The target is a NIPSNAP domain-containing protein from the TACK group, possibly a single domain of it: MTVFIVRTYVVKPDKLKEHNEWGKKLVALMKKQPRLFRGAKSMRVLSHKYGGKVGGFTAMWKFDSLADAEQWERGFVEVKESAELRAAFLSLIVPGSYSECIWEPVRTVNRKPKKPYTR

The starting design is a minibinder of 73 residues: GAEPIVVFLPTSMSPEELEEQVEEALEWAEESGGETPVEFHFDDGDVRTYKNFNEDNFPEVLKLLSKLLKEKR

Backbone model:
């Protein structure tokens, strides 16, 4: 069953540049040590424009299963390089602003028709 | 700048799974106005980046990624 880890947080106003650099380090780690991300299908980050937490961000991580998501989270804290990156992240966010949820896709019968694509 | 959309492509991925993941990435890139880069990350650390991923280059990108997955098996 596909699952999403959804992390919402607020970056300290004076740490926005450091948060951007942190994101670059995360992507660099994906390239350097791809085995740390085994089981992950995709990742994207959204900033909150209206509603939600003012000045907040949401990161969405997609996995094939809850087991893959749990293994990924465990591996991140057990490996020094990724554990240090996670610790650095915590220093950039407003205390108490962090939330984490696990979501499942909703089964629907009303799918949007596929658009044709060109070659 | 905008953080990339990252898609992971393990060598065990089927052609059907590959198409599904690349189509999802296309939808997300279009929703972001075409300005968000899409990165395809292979198990060996190879990365293919597309700053302007859209319907016009989707077929060529899918074909290349399919070829690369076969070569890496």
């Amino acid at each position: 069953m596909t699952v999403f880890i959804v992390r919402t947080y607020v970056v300290k106003p004076d740490k926005l540049k450091e948060h951007n650099e942190w994101g670059k380090k995360l992507v660099a780690l994906m390239k350097k040590q791809p085995r740390l991300f085994r089981g992950a299908k995709s990742m994207r980050v959204l900033s909150h424009k209206y509603g939600g937490k003012v000045g907040g961000f949401t990161a969405m991580w997609k996995f094939d299963s809850l087991a893959d998501a749990e293994q990924w989270e465990r591996g991140f804290v057990e490996v020094k390089e990724s554990a240090e990156l996670r610790a650095a992240f915590l220093s950039l966010i407003v205390p108490g602003s962090y939330s984490e949820c696990i979501w499942e896709p909703v089964r629907t019968v009303n799918r949007k028709p596929k658009k044709p694509y060109t070659r | 700048g905008a953080e990339p959309i990252v898609v992971f492509l393990p060598t065990s991925m089927s052609p059907e799974e590959l198409e599904e993941q690349v189509e999802e990435a296309l939808e997300w890139a279009e929703e972001s106005g075409g300005e968000t880069p899409v990165e395809f990350h292979f198990d060996d650390g190879d990365v293919r980046t597309y700053k302007n991923f859209n319907e016009d280059n989707f077929p060529e990108v899918l074909k290349l990624l399919s070829k690369l997955l076969k070569e890496k098996r």

The site combines a target strand with a neighbouring helix. The binder's first strand pairs with that strand, through backbone hydrogen bonds from binder V6 to target M43 and from binder F8 to target K41. Beside this pairing, target M30, F37, A40 and W61 form a hydrophobic patch, while target R44 and K62 offer positive charges to the binder's first helix.

Every structure and effect on binding here is a computed prediction, presumably a reasonable guess but never a measurement. Mutations are always in the binder, and each design is made from and compared with the best so far, the incumbent.

I5F+V47S gives a predicted gain over the start. On the first strand, I5 only grazes target M43 and R44, whereas the larger phenylalanine lies against S42, M43 and R44. On the third strand, serine gives up most of the valine's contact with target K31. Better coverage of the target strand may explain the gain, although the mutations are not tested apart. Both pass into the new incumbent.

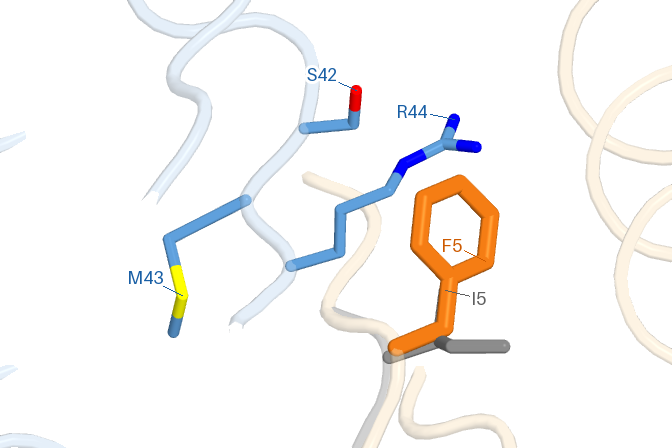
I5F beside target S42, M43 and R44, with the old side chain in gray, the new one in orange and target residues in blue. These views use one predicted model apiece and draw its polar contacts as dashes; the text follows the consensus of the predictions, so the two can differ.

E24V+E27V ranks far worse. Both positions are on the first helix, where E24 forms salt bridges with target R44 and K62 and E27 hardly reaches target K112. The mutant cannot be placed on the target with confidence, so its contacts are unknown. Valine is uncharged and a poor helix former, and either property could matter.

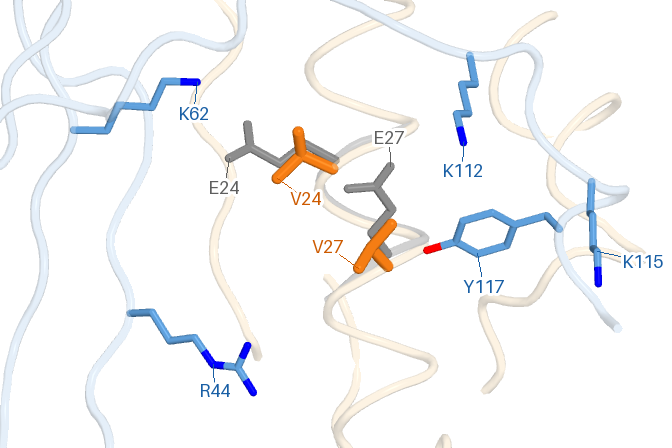
E24V+E27V with target R44, K62, K112, K115 and Y117.

With E3K+E23D, the ranking is essentially unchanged, and the incumbent stays. Lysine in the binder's opening loop keeps the contact with target V45 and adds a hydrogen bond to target N20. On the first helix, the shorter aspartate loses E23's salt bridge to target K114 and its packing with Y117. These changes may cancel, or neither may count for much.

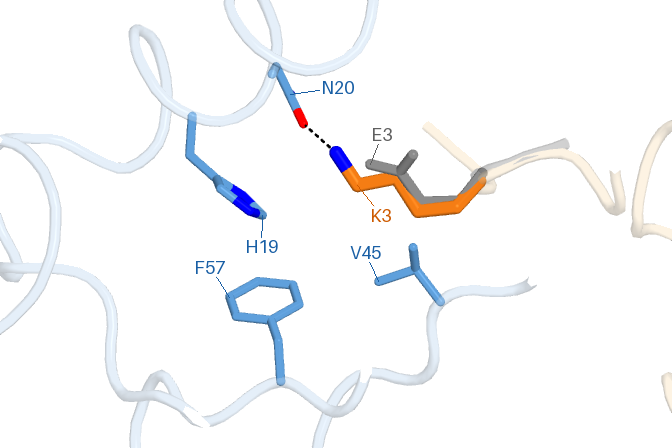
E3K among target H19, N20, V45 and F57.

E19K+D56E also ranks about level and is not kept. Reversing the charge at position 19 of the first helix removes a salt bridge to target K114, and loop position 56 loses a faint contact with target R119. Contacts with the target's C-terminal tail therefore seem to contribute little, even when they pair opposite charges.

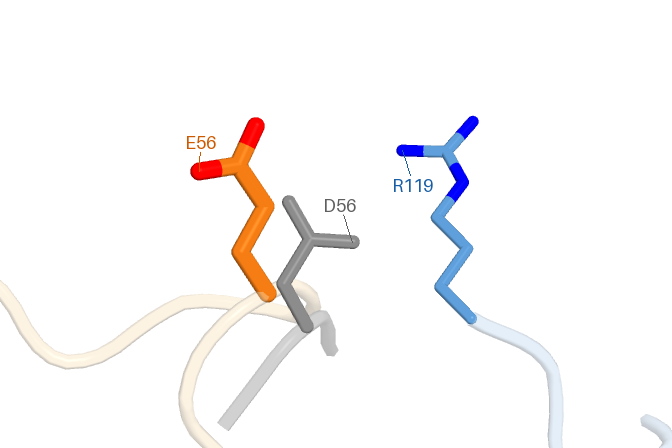
D56E near target R119.

E3I+F8I brings neither a predicted gain nor a loss, leaving the incumbent in place. Isoleucine at position 3 reaches target G23 as well as V45. At position 8, it preserves the backbone hydrogen bond and the packing with target A40 and K41, but loses the ring's contacts with M30, F37, S42 and W61. Meanwhile binder P4 and V6 meet target V27, and binder E39 pairs with target K31. These additions may compensate for a less well filled hydrophobic patch.

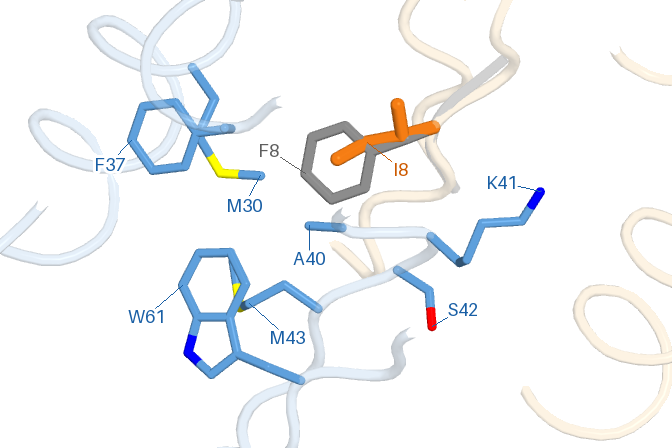
F8I with target M30, F37, A40, K41 and W61.

For F5W+P59Q the result is roughly a tie, and neither is adopted. Tryptophan is larger than phenylalanine, yet it retains only target R44, letting go of S42 and M43. Glutamine on the second helix loses the proline's contact with target R119. A bigger ring does not necessarily cover more of the target.

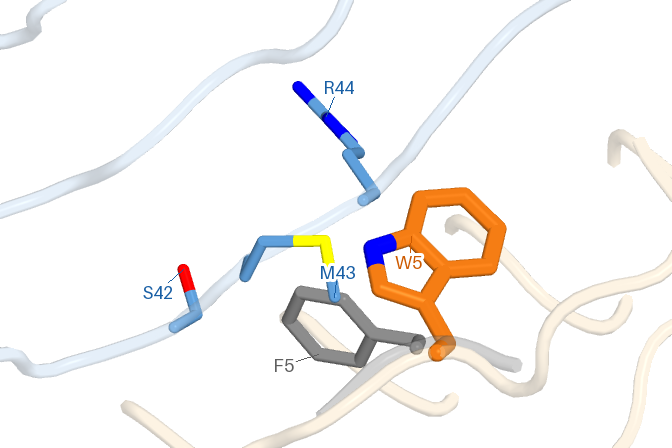
F5W alongside target S42, M43 and R44.

E3I+H41K produces a predicted loss. I3 again adds target G23 to its contacts. On the second strand, H41 rests against target M30 and K31, while its lysine replacement shifts to V27 and M30. Placing a positive charge near target K31 and a hydrophobic surface is a plausible cost, though the pair does not isolate it.

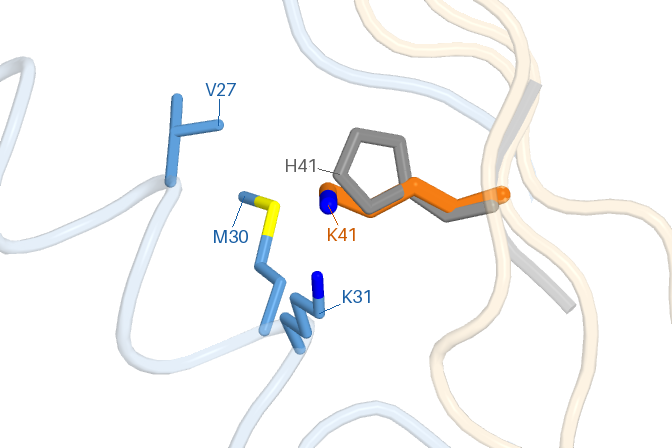
H41K facing target V27, M30 and K31.

A large predicted loss follows E24M+D44N. Methionine cannot form E24's salt bridges to target R44 and K62, and merely brushes S42 and K62. Binder loop position 44 stays at the fringe of target P34 with either side chain. Because methionine suits a helix well, the missing charge at position 24 is the simplest explanation common to this design and the one with E24V.

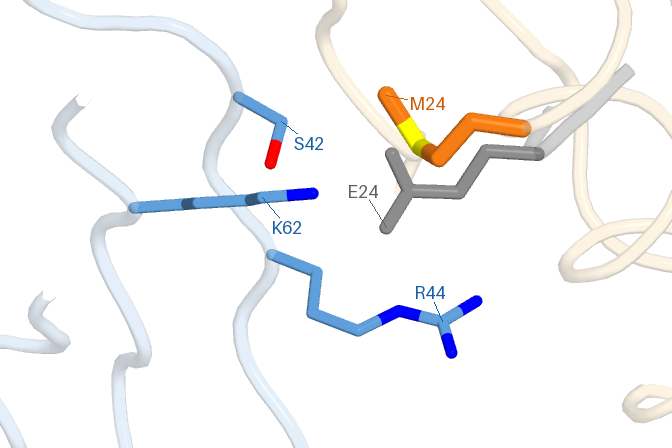
E24M with target S42, R44 and K62.

F5Y+E39D ranks worse than the incumbent. Tyrosine keeps target R44 but loses the phenylalanine's contacts with S42 and M43. On the second strand, either acid at position 39 only skims target V27. Tryptophan shed the same contacts at position 5 without a drop in rank, so the contacts do not readily explain this result.

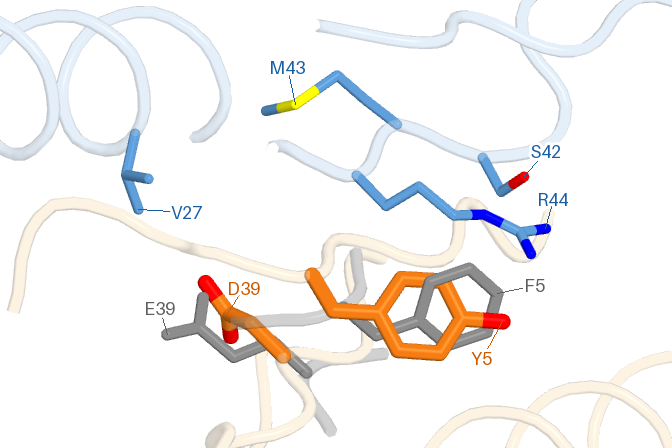
F5Y+E39D with target V27, S42, M43 and R44.

E3I+W28D ranks better and becomes the incumbent. I3 lies against target G23 and V45, and its neighbour P4 picks up target V27. On the first helix, aspartate loses the tryptophan's contact with target L46 but stays against R44. The chemistry looks suitable at both places, with a hydrophobic side chain on a nonpolar surface and an acid beside an arginine. E3I brought no net gain with its earlier partners, so either they masked its benefit or W28D matters here.

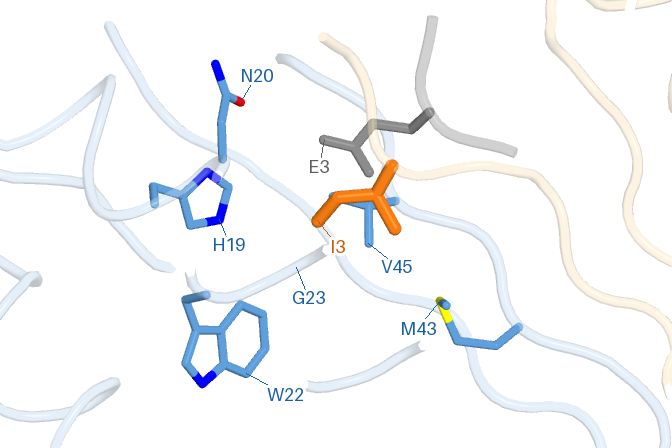
E3I among target H19, N20, W22, G23, M43 and V45.

Q21R+H41I yields a predicted gain, and both mutations are carried forward. On the first helix, arginine trades the glutamine's hydrogen bond to the backbone of target K41 for a salt bridge with target D64, while still lying along K41. Isoleucine at position 41 meets the same target residues as histidine, M30 and K31, but may better match the methionine and the lysine's hydrocarbon stem. Either mutation could be responsible.

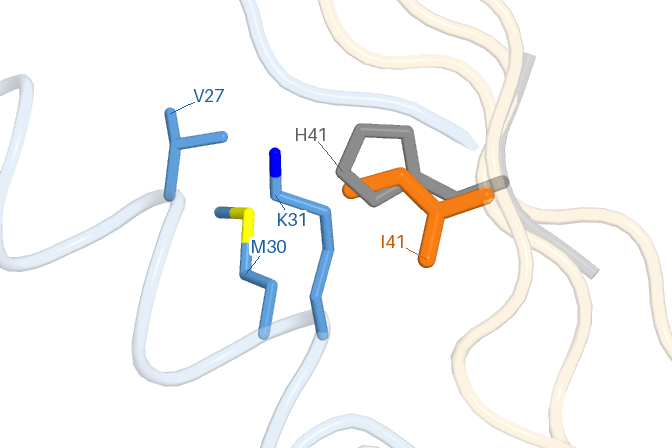
H41I facing target V27, M30 and K31.

F8Y+I41T ranks far below this new incumbent. Tyrosine keeps the strand pairing but turns toward target P34, hydrogen bonding to its backbone and leaving M30, F37, S42 and W61. Threonine at position 41 holds target K31 but also loses M30. The new hydrogen bond apparently cannot repay so much lost hydrophobic packing.

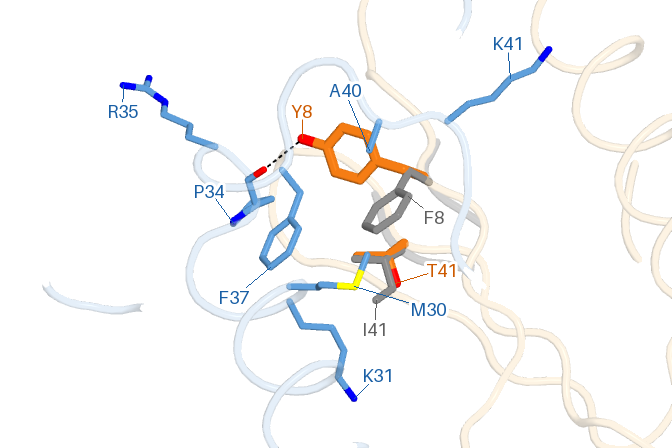
F8Y+I41T with target M30, K31, P34, F37, A40 and K41.

F8Y+E39Q likewise gives a large predicted loss. This time tyrosine remains on target M30, F37, A40 and K41, but again misses S42 and W61. Binder E39, which forms a salt bridge with target K31 in the incumbent, becomes a neutral hydrogen bonding partner. The two F8Y designs suggest that the hydrophobic patch accommodates a hydroxyl poorly, although each also alters another contact.

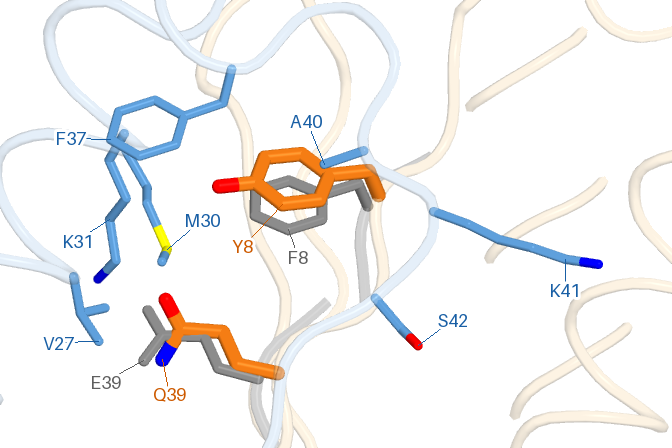
F8Y+E39Q with target M30, K31, F37, A40, K41 and S42.

With D28Y+E39W, the design ranks worse. In the incumbent, D28 makes a hydrogen bond involving backbone with target R44 and a salt bridge with target K62, and tyrosine replaces these with packing on R44. Tryptophan exchanges E39's salt bridge for packing across target V27, M30 and K31. The links from binder E24 to target K41 and from binder S32 to target R44 also disappear. Aromatic bulk seems a poor substitute for polar pairing with these basic residues.

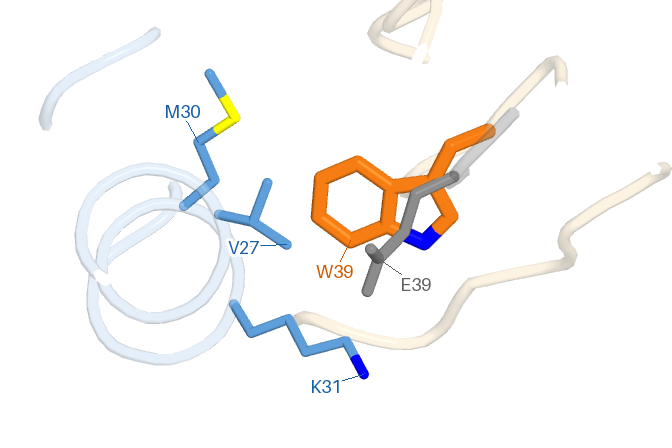
E39W beside target V27, M30 and K31.

D28E+I41V leaves the ranking about where it is, and the incumbent stands. The longer acid at position 28 forms salt bridges with both target R44 and K62, but binder E24 loses its own to target K41 and K62. Valine at position 41 withdraws to the edge of target M30 and K31. The acids may simply be redistributing their work, and the smaller hydrophobic residue appears tolerable in this combination.

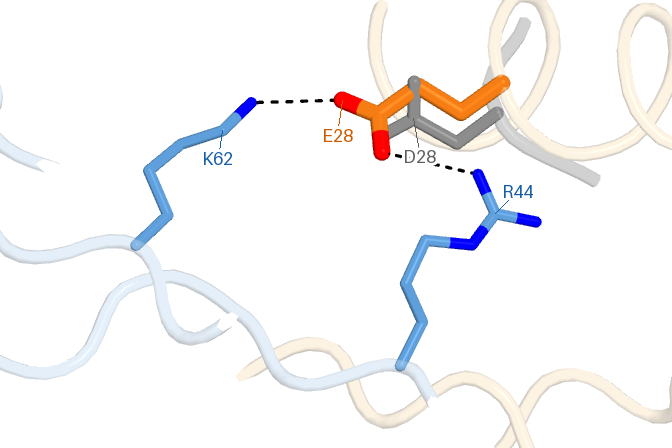
D28E with target R44 and K62.

The predicted loss for V6Y+F8V is large. Both backbone hydrogen bonds of the first strand survive, but tyrosine at position 6 swaps target M30 for V27, and valine at position 8 reaches only target A40 and K41. Binder I3, P4 and I41 also lose contacts with the target helix. Strand pairing alone seems insufficient when the side chains around it fit poorly.

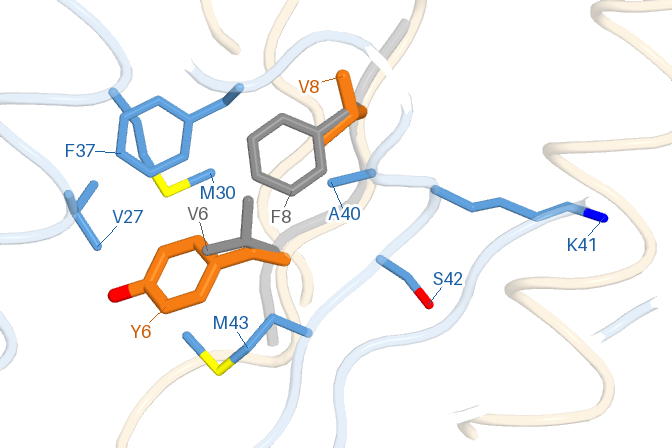
V6Y+F8V with target V27, M30, F37, A40, K41 and M43.

E39D+D43V comes out worse in the ranking. Aspartate keeps the charge at position 39 but is one methylene shorter, and the salt bridge to target K31 is lost. Binder loop position 43 scarcely meets target P34 before or after. Reach may therefore matter at position 39. However, the earlier E39D design fell without such a bridge to lose, so this is at most a partial explanation.

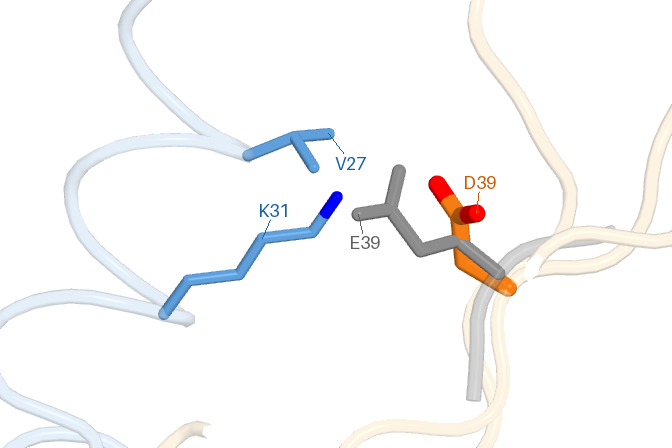
E39D near target V27 and K31.

F5I+E24D makes no clear difference to the ranking and is not retained. Returning to isoleucine at position 5 keeps target R44 and drops S42. Aspartate at position 24 holds the salt bridge to target K41 but not to K62, while binder D28 and E39 gain packing with target R44 and K31, respectively. A shorter acid seems acceptable at position 24, and the ring at position 5 appears dispensable in this setting.

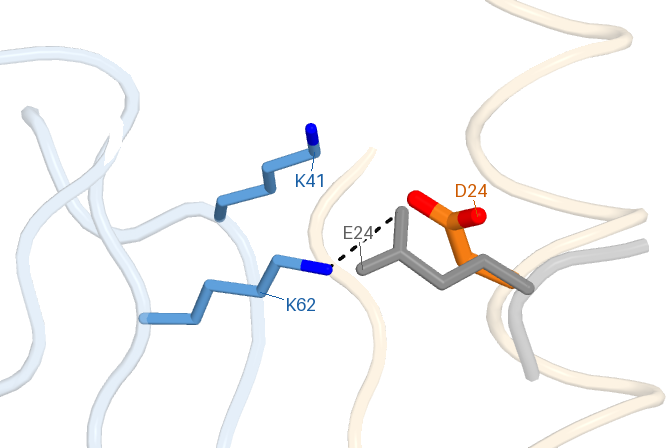
E24D with target K41 and K62.

F8V+I41Y ranks far worse. Valine keeps the backbone hydrogen bond and touches target F37, A40 and K41, but falls short of M30, S42 and W61. Tyrosine at position 41 adds target V27 to M30 and K31. As in the other F8V design, an underfilled hydrophobic patch is a likely cause, though the bulky tyrosine may contribute.

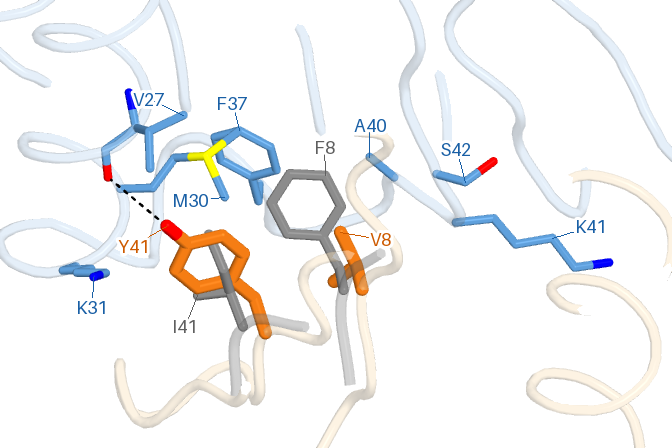
F8V+I41Y with target V27, M30, K31, F37, A40 and K41.

The best design overall carries E3I+I5F+Q21R+W28D+H41I+V47S. It ranks far better than the start, and its interface is predicted with confidence.

Its sequence is: GAIPFVVFLPTSMSPEELEERVEEALEDAEESGGETPVEFIFDDGDSRTYKNFNEDNFPEVLKLLSKLLKEKR

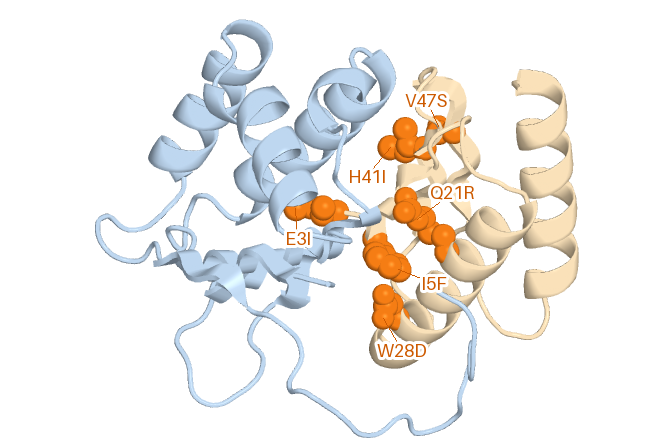
The final complex, with the target in pale blue, the binder in pale orange and the side chains that differ from the start as orange spheres.

Against this target, the predictions favor a binder strand that pairs with target K41 and M43 and covers the adjoining hydrophobic patch with V6 and F8. Phenylalanine gives the broadest coverage at position 8. Isoleucine holds level there in the company of E3I, whereas every design with valine or tyrosine shows a large predicted loss. Around this core, the favored side chains are aliphatic at binder positions 3 and 41, facing target G23 and V45 and target M30 and K31, respectively. Position 5 accepts several hydrophobic side chains.

The predictions also favor complementary charges: acids at binder positions 24 and 28 for target K41, R44 and K62, glutamate at 39 for target K31, and arginine at 21 for target D64. Contacts with the target's tail appear expendable. Since all mutations come in pairs, these preferences remain inferences. On that evidence, the things to avoid are removing the acid at 24, shortening or neutralizing E39, putting lysine or threonine at 41, shrinking F8 to valine, and introducing tyrosine at position 5, 6 or 8 of the pairing strand.